The target is the small hydrophilic protein from Actinoplanes.

Target sequence: MMIHRVGREPDVTRHDDDTAHRHRTSSTMHDTAAQLERTEALMHAAAERSPDPETKARQHALADRITAQAKAIDRRADDLDDA

Starting antibody Fv, with VH and VL each numbered sequentially: VH: EVQLVESGGGLVQPGGSLRLSCAASGFTFSNYNMNWVRQAPGKGLEWVGEIFSRLFNYTTHYAESVKGRFTISRDDSKNSLYLQMNSLKTEDTAVYYCARLPSRPVRGKGNDYRGDPWGQGTTVTVSS VL: DIVMTQTPLSLSVTPGQPASISCKSSQSLVVSSGQTYLNWVLQKPGQSPQRLIYEASNRDSGVPDRFSGSGSGTDFTLKISRVEAEDVGVYYCMQSLVPRTFGQGTKLEIK

The two are predicted to dock like this:
Amino acid sequence: MMIHRVGREPDVTRHDDDTAHRHRTSSTMHDTAAQLERTEALMHAAAERSPDPETKARQHALADRITAQAKAIDRRADDLDDA
Amino acid sequence: EVQLVESGGGLVQPGGSLRLSCAASGFTFSNYNMNWVRQAPGKGLEWVGEIFSRLFNYTTHYAESVKGRFTISRDDSKNSLYLQMNSLKTEDTAVYYCARLPSRPVRGKGNDYRGDPWGQGTTVTVSS
Amino acid sequence: DIVMTQTPLSLSVTPGQPASISCKSSQSLVVSSGQTYLNWVLQKPGQSPQRLIYEASNRDSGVPDRFSGSGSGTDFTLKISRVEAEDVGVYYCMQSLVPRTFGQGTKLEIK
């Protein structure tokens, strides 16, 4: 008597798989943002050692853009988890 | 959950060598910079050094007090961090901790952890 | 190196009373974007250190709201509005730029 393979289960398994995929994706995005966090700090420290004021300002501005990118990545990852 | 477990501490004579290990789990080890921090008996915390992630070609940085004597390495395939300590001095006597030390919490559901935990530490005693 | 100076180095507090710990850095920890590279770390007796405060003023998950951090530039403060017995330990400020450095620590005890 074979009874459990007729008719498909509800789409709950696909929904759970989609949720797990989103969490793996958002987890990878958060890891990326965390890696950029250290980069921004190192770039600020390196900028302070620059002998040229114009280069120093440019390097600090680049580090600030990396901070903005890291925060945007974290925000997108949060939005993905909430979808 | 994120876990870090230090090992390899022991008693060693001045001028000797010792290698510490830190086993990591619960996160993608190759994506994170790793740090060693030490604490001499009855003293405060002292940063020892850092090794960067694969993305940054495993670049290392050291506190001046250990430069030239200590070497940090890692093996991402084994989720392991190492500290090779050479030419040991009595002032190297301490509990040694490994940690990620991010400036802000690592984010993400299921990857959140409170206060970015350190390991439990391993004790190194340098004495005649 | 960025030198971190804490005061006081020892603090004895009656339960229920406030506590305040100062941390001063030898150079600014605030960058042009407003990002602040100052953490507070607590080491309870017999335990590994754990971070309490990040970016000078933000509590980590699970840290009670009686803990607050403030400050900017080179001057930072950790306050405990009402000290409890579980708060005993050594408090460190740490700058998270390279190379990282810690303050000397402030030992908090209950009277």

All structures and binding outcomes here are computed predictions, and none has been measured.

## Design 1

VL R100W replaces a CDR-L3 arginine lying near the like-charged target R38. If this edit is made, the binder is predicted to bind far worse than the start, which remains the incumbent. No reliable pose emerges, so the bulky indole may cost more than relief of the repulsion gains.

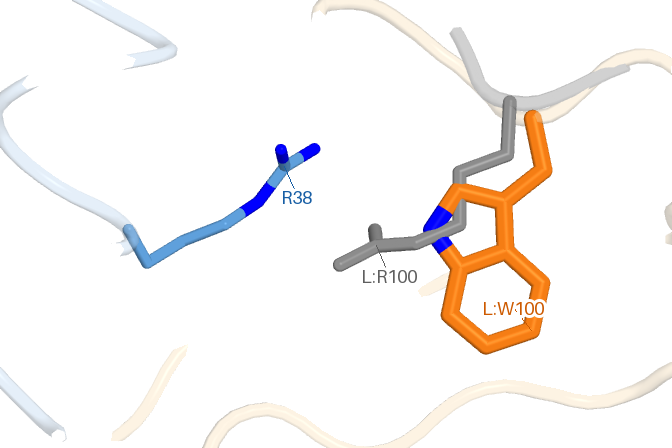
VL R100W is shown with target R38, with the old side chain gray, the new one orange and the target blue. In every panel, a dashed line is a polar contact in that particular model; a bond that most other predictions lack is treated as absent in the text.

## Design 2

VL Y37 in CDR-L1 hydrogen-bonds to target E40 and rests against A41. With VL Y37L, the binder ends up far weaker in prediction. Its placement becomes uncertain, plausibly because leucine supplies neither the hydroxyl nor the flat ring.

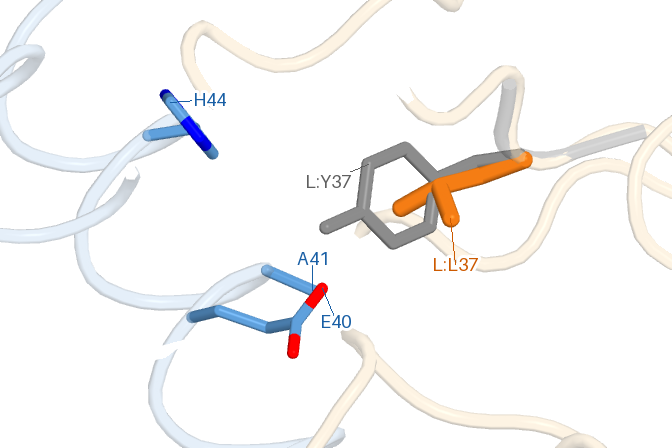
VL Y37L is shown with target E40, A41 and H44.

## Design 3

VL V31N/S33Y alters a valine touching target H44 and a serine hydrogen-bonded to target D64. This variant is likely to bind far less avidly than the incumbent. No convincing complex forms, and either lost nonpolar contact or crowding by tyrosine could be responsible.

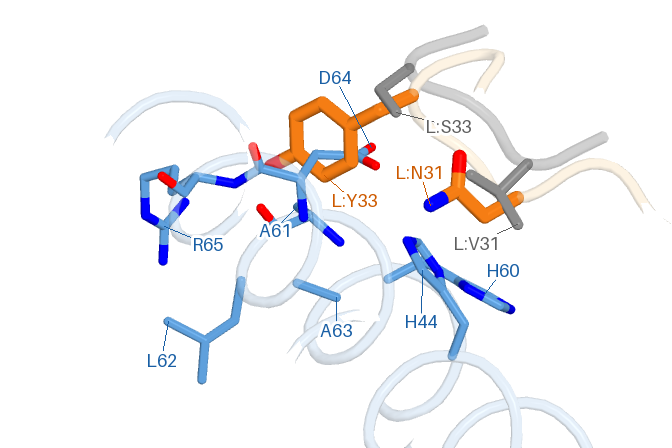
VL V31N/S33Y is shown with target H44 and the stretch around D64.

## Design 4

VH T28N/N111L accompanies VL L97Q. VH T28 grazes target D31, VH N111 has no lasting contact, and VL L97 lies against target A41. The prediction is greatly reduced binding, without a settled pose. A polar amide may suit the alanine poorly, but this design cannot separate the edits.

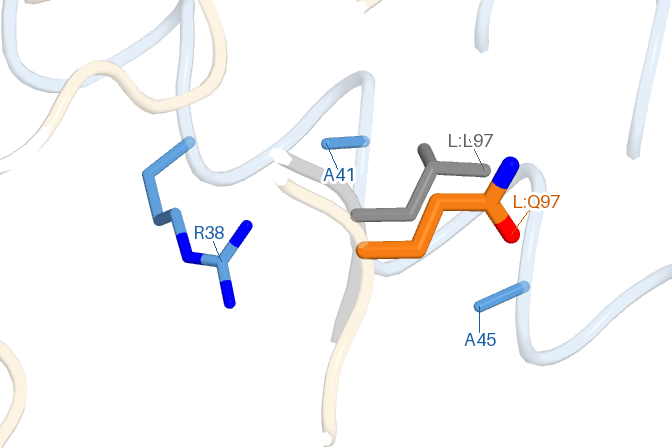
VL L97Q is shown with target R38, A41 and A45.

## Design 5

VH Y32F/S53I/G110N changes all three VH loops. The tyrosine hydrogen-bonds to target D31 and also touches A34, the serine hydrogen-bonds to target Q35, and the glycine has no regular partner. With these edits, predicted binding improves, and this design becomes the incumbent.

VH F32 and I53 now meet target D31 and Q35 through packing alone, while VH N110 brushes target H23 and S27. VH R107 gains a salt bridge to target D74, and VH S103 loses its backbone hydrogen bond to target E37. Nonpolar packing may make up for exposed hydrogen bonds, although no single edit can be credited.

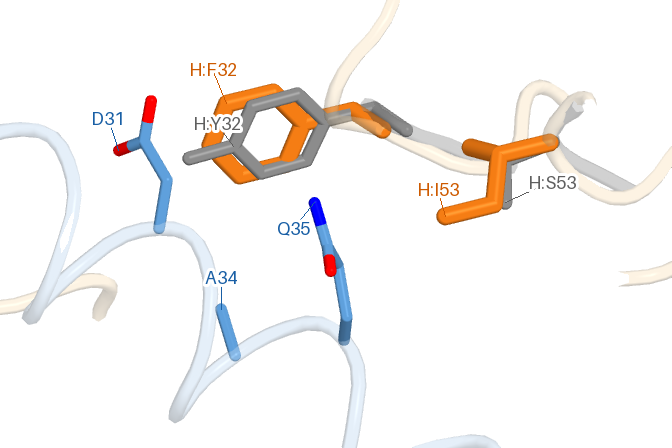
VH Y32F/S53I is shown with target D31, A34 and Q35.

## Design 6

In VH E50D/S103R/R104H, the original glutamate forms a salt bridge with target R38, the serine has no stable contact, and the arginine skims target E37. The combination is predicted to strongly disfavor binding. No dependable pose results, perhaps partly because aspartate is too short to maintain the bridge.

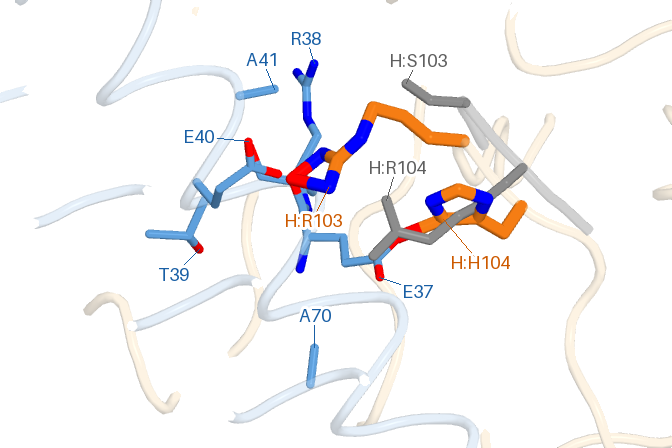
VH S103R/R104H is shown with target E37 through A41 and A70.

## Design 7

VH F32H/R104Y replaces the ring against target D31 and the arginine at the edge of target E37. If both edits are made, the binder is expected to bind far worse. The complex is poorly defined, and losing a positive charge near an acidic surface is one possible cause.

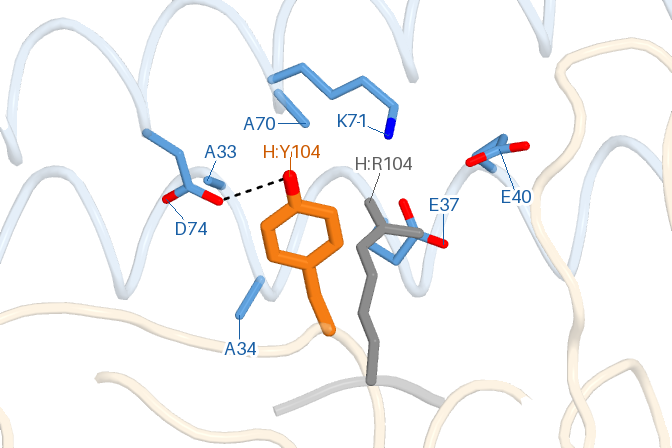
VH R104Y is shown with target residues including A34, E37, E40 and D74.

## Design 8

VH R107G is paired with VL V98G. The arginine touches target H30 and forms salt bridges with D74 and D78, while the valine contacts target L42. The modelled binder ends up binding better, and both edits pass into the new incumbent.

VH G107 only brushes target H30, but VL G98 makes a backbone hydrogen bond to target R38. VL Q27 now meets target E48 and VL L97 bonds backbone to backbone with target L42, although VL S33 loses a backbone bond to target D64. Glycine may let the loops settle well enough to outweigh the lost bridges.

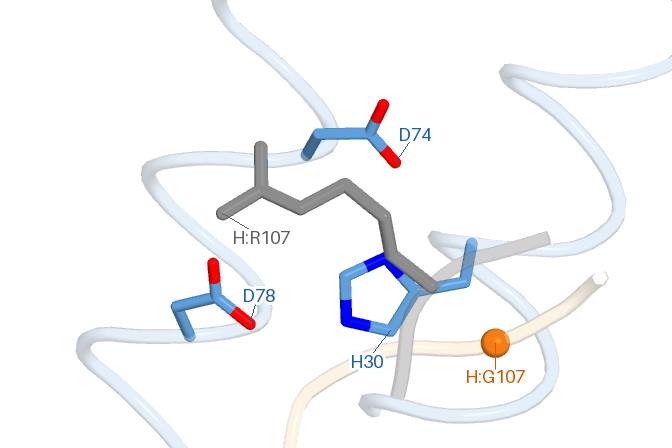
VH R107G is shown with target H30, D74 and D78.

## Design 9

VH N111L, now alone, changes a CDR-H3 asparagine that lightly touches target S27. The variant is likely to bind far less avidly than the incumbent, and it has no reliable pose. So faint a contact does not explain the loss, which may reflect altered loop shape.

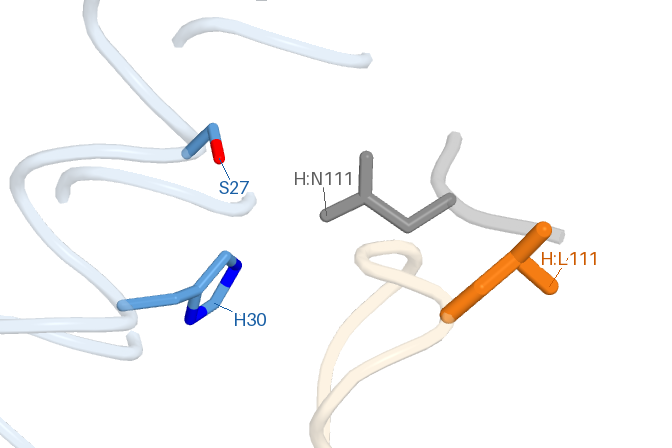
VH N111L is shown with target S27 and H30.

## Design 10

VH E50Y with VL L97V replaces the salt-bridge partner of target R38 and a leucine that covers target A41 and A45 and bonds to the L42 backbone. The computed verdict is sharply reduced binding. No clear pose remains, with lost charge pairing and valine's shorter reach both possible causes.

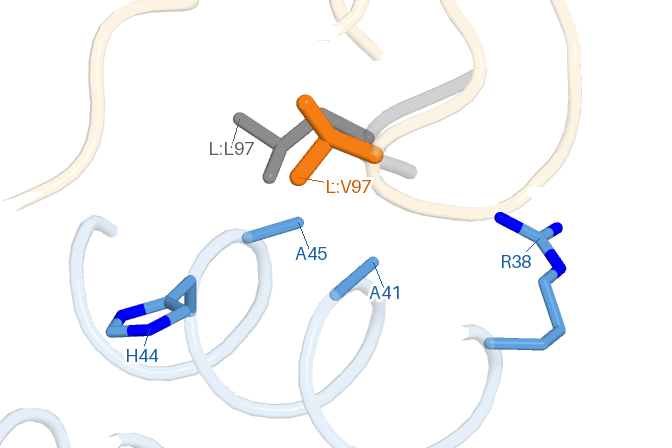
VL L97V is shown with target R38, A41, H44 and A45.

## Design 11

VH E50W changes only the glutamate paired with target R38. With this edit, predicted binding weakens. The pose shifts: VH W50 meets target A45, VH F52 meets target A41, and VH N31 and I53 reach target R38, while VH N31 and F32 release target D31. The salt bridge appears to help set the binder's position along the helix.

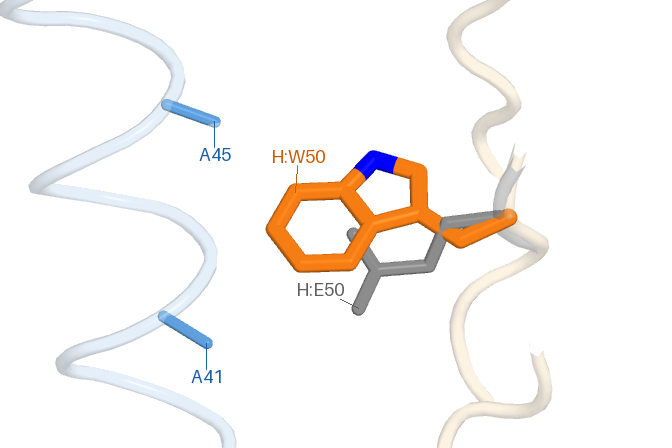
VH E50W is shown with target A41 and A45.

## Design 12

VH N110K joins VL Y37N/L97M. The original asparagine touches target D81, the tyrosine engages target E40 and A41, and the leucine contacts target A41, L42 and A45. These edits strongly disfavor binding in the model. No trustworthy pose is found, and the loss of tyrosine may contribute, as in design 2.

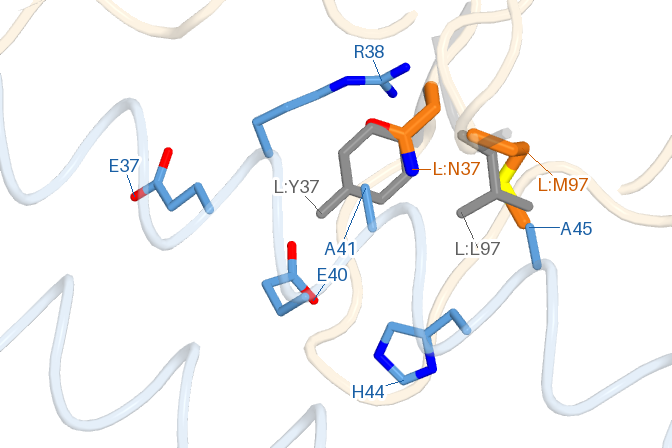
VL Y37N/L97M is shown with target residues including E40, A41 and A45.

## Design 13

VH G107R is combined with VL Q35R/R100P. The glycine grazes target H30, the glutamine skims target E37, E40 and T67, and VL R100 lies against target R38. If these edits are made, the binder is expected to bind about equally well, so the incumbent stays.

VH R107 recovers its bridges to target D74 and D78, VL R35 pairs with target E37, and VL P100 scarcely reaches target R38. Added salt bridges evidently need not bring a net gain, though opposing effects may cancel here.

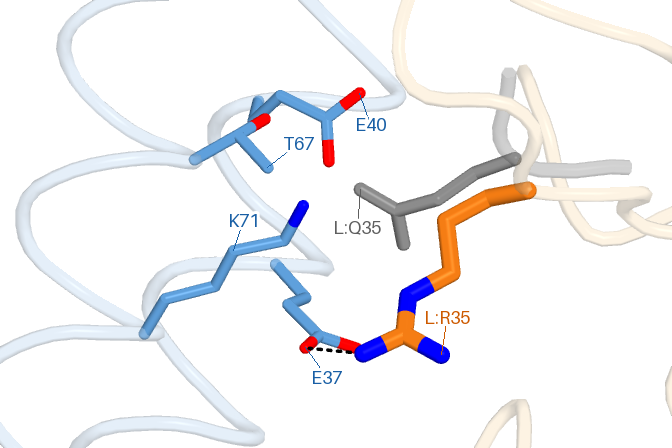
VL Q35R is shown with target E37, E40, T67 and K71.

## Design 14

VH F56L/V106R comes with VL Q35D. The phenylalanine covers target Q35 and L36, the valine grazes target D31, and the glutamine skims target E37, E40 and T67. The modelled binder ends up binding far worse.

VH R106 and VL D35 form salt bridges with target D31 and K71, respectively. However, VH L56 retains only target L36, and VL D35 sits near the like-charged target E40. Reduced packing and repulsion may outweigh the new pairs.

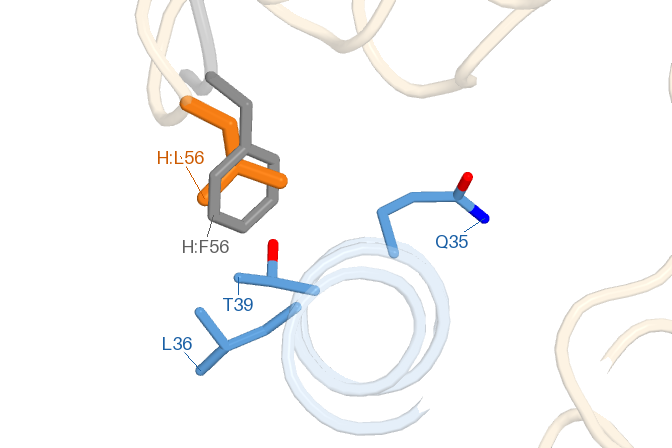
VH F56L is shown with target Q35, L36 and T39.

## Design 15

VL S96E/R100Q alters two neighbors of target R38, a serine with a backbone hydrogen bond to it and an arginine resting against it. The variant is likely to bind far less avidly than the incumbent. It adopts a different pose in which neither new residue keeps a contact, suggesting that the fit of CDR-L3 matters more than simple charge matching.

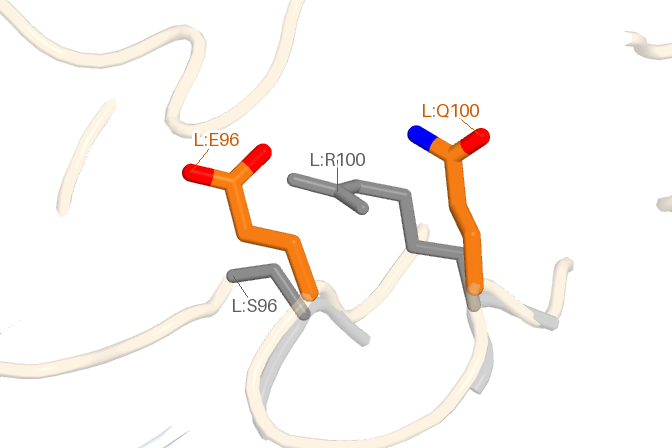
VL S96E/R100Q is shown, with no target residue near enough to draw.

## Design 16

VH E50A trims the partner of target R38 to a methyl group. The prediction is a large drop in binding, with no secure pose. Since alanine adds no bulk, the missing carboxylate is the likely cause.

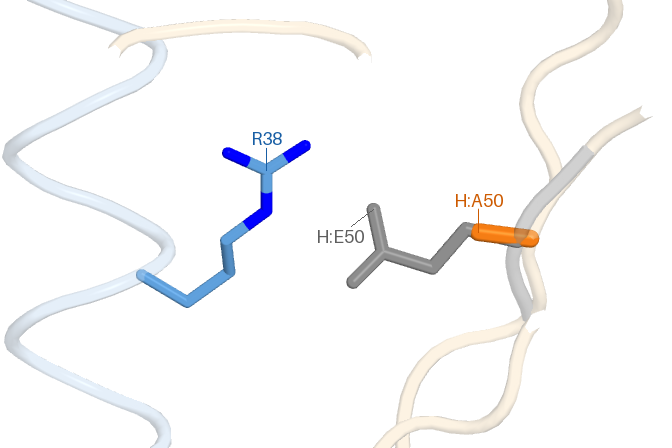
VH E50A is shown with target R38.

## Design 17

VH E50D/I53Y shortens the same glutamate and replaces the isoleucine against target Q35. With this pair, predicted binding weakens greatly and the placement becomes uncertain. Charge without sufficient reach may be inadequate, although the larger tyrosine could also be responsible.

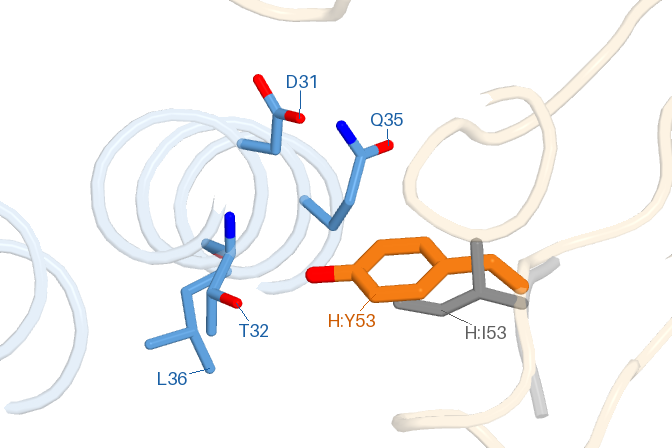
VH I53Y is shown with target D31, T32, Q35 and L36.

## Design 18

VH F32L exchanges the ring against target D31 for a branched aliphatic side chain. This CDR-H1 edit is predicted to favor binding and is carried forward. Leucine keeps the contact, while VH F56 reaches target T39, VH R104 meets target A34, and VH G107 gains a backbone hydrogen bond to target S27. The smaller residue may allow neighboring loops to sit closer.

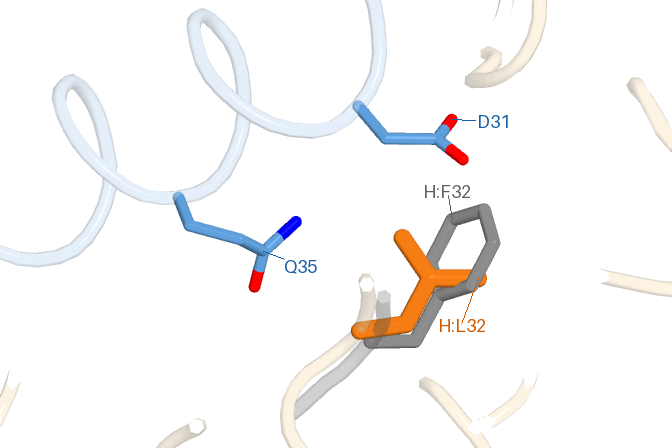
VH F32L is shown with target D31 and Q35.

## What the predictions favor

Design 18 ranks best overall. It carries VH Y32L/S53I/R107G/G110N and VL V98G, has a confidently modelled interface, and is predicted to bind far better than the start.

Final sequence: VH: EVQLVESGGGLVQPGGSLRLSCAASGFTFSNLNMNWVRQAPGKGLEWVGEIFIRLFNYTTHYAESVKGRFTISRDDSKNSLYLQMNSLKTEDTAVYYCARLPSRPVGGKNNDYRGDPWGQGTTVTVSS VL: DIVMTQTPLSLSVTPGQPASISCKSSQSLVVSSGQTYLNWVLQKPGQSPQRLIYEASNRDSGVPDRFSGSGSGTDFTLKISRVEAEDVGVYYCMQSLGPRTFGQGTKLEIK

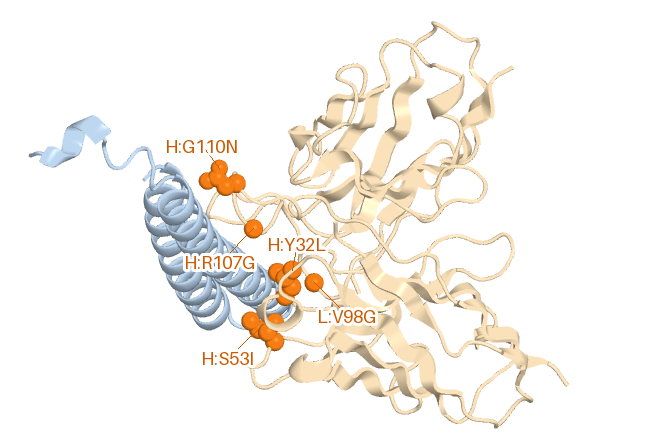
The whole final complex is shown with the target pale blue, the binder pale orange and side chains differing from the start as orange spheres.

The predictions favor a binder organized around target R38, with glutamate at VH 50 supplying a salt bridge and VL S96, L97 and G98 supplying backbone hydrogen bonds. Further along the helix, they favor tyrosine at VL 37 for target E40 and A41. Leucine at VL 97 and phenylalanine at VH 56 provide nonpolar cover, although both are varied only alongside other edits.

Near target D31, leucine is preferred to phenylalanine at VH 32, and near target S27, asparagine is preferred to leucine at VH 111. Isoleucine at VH 53, asparagine at VH 110 and glycine at VH 107 and VL 98 are supported as parts of combinations.

The predictions argue against replacing VH E50 or VL Y37, placing tryptophan at VL 100 and, less certainly, adding acidic residues at VL 35 or 96. Although this target is highly charged, close loop fit appears to count for more than additional salt bridges.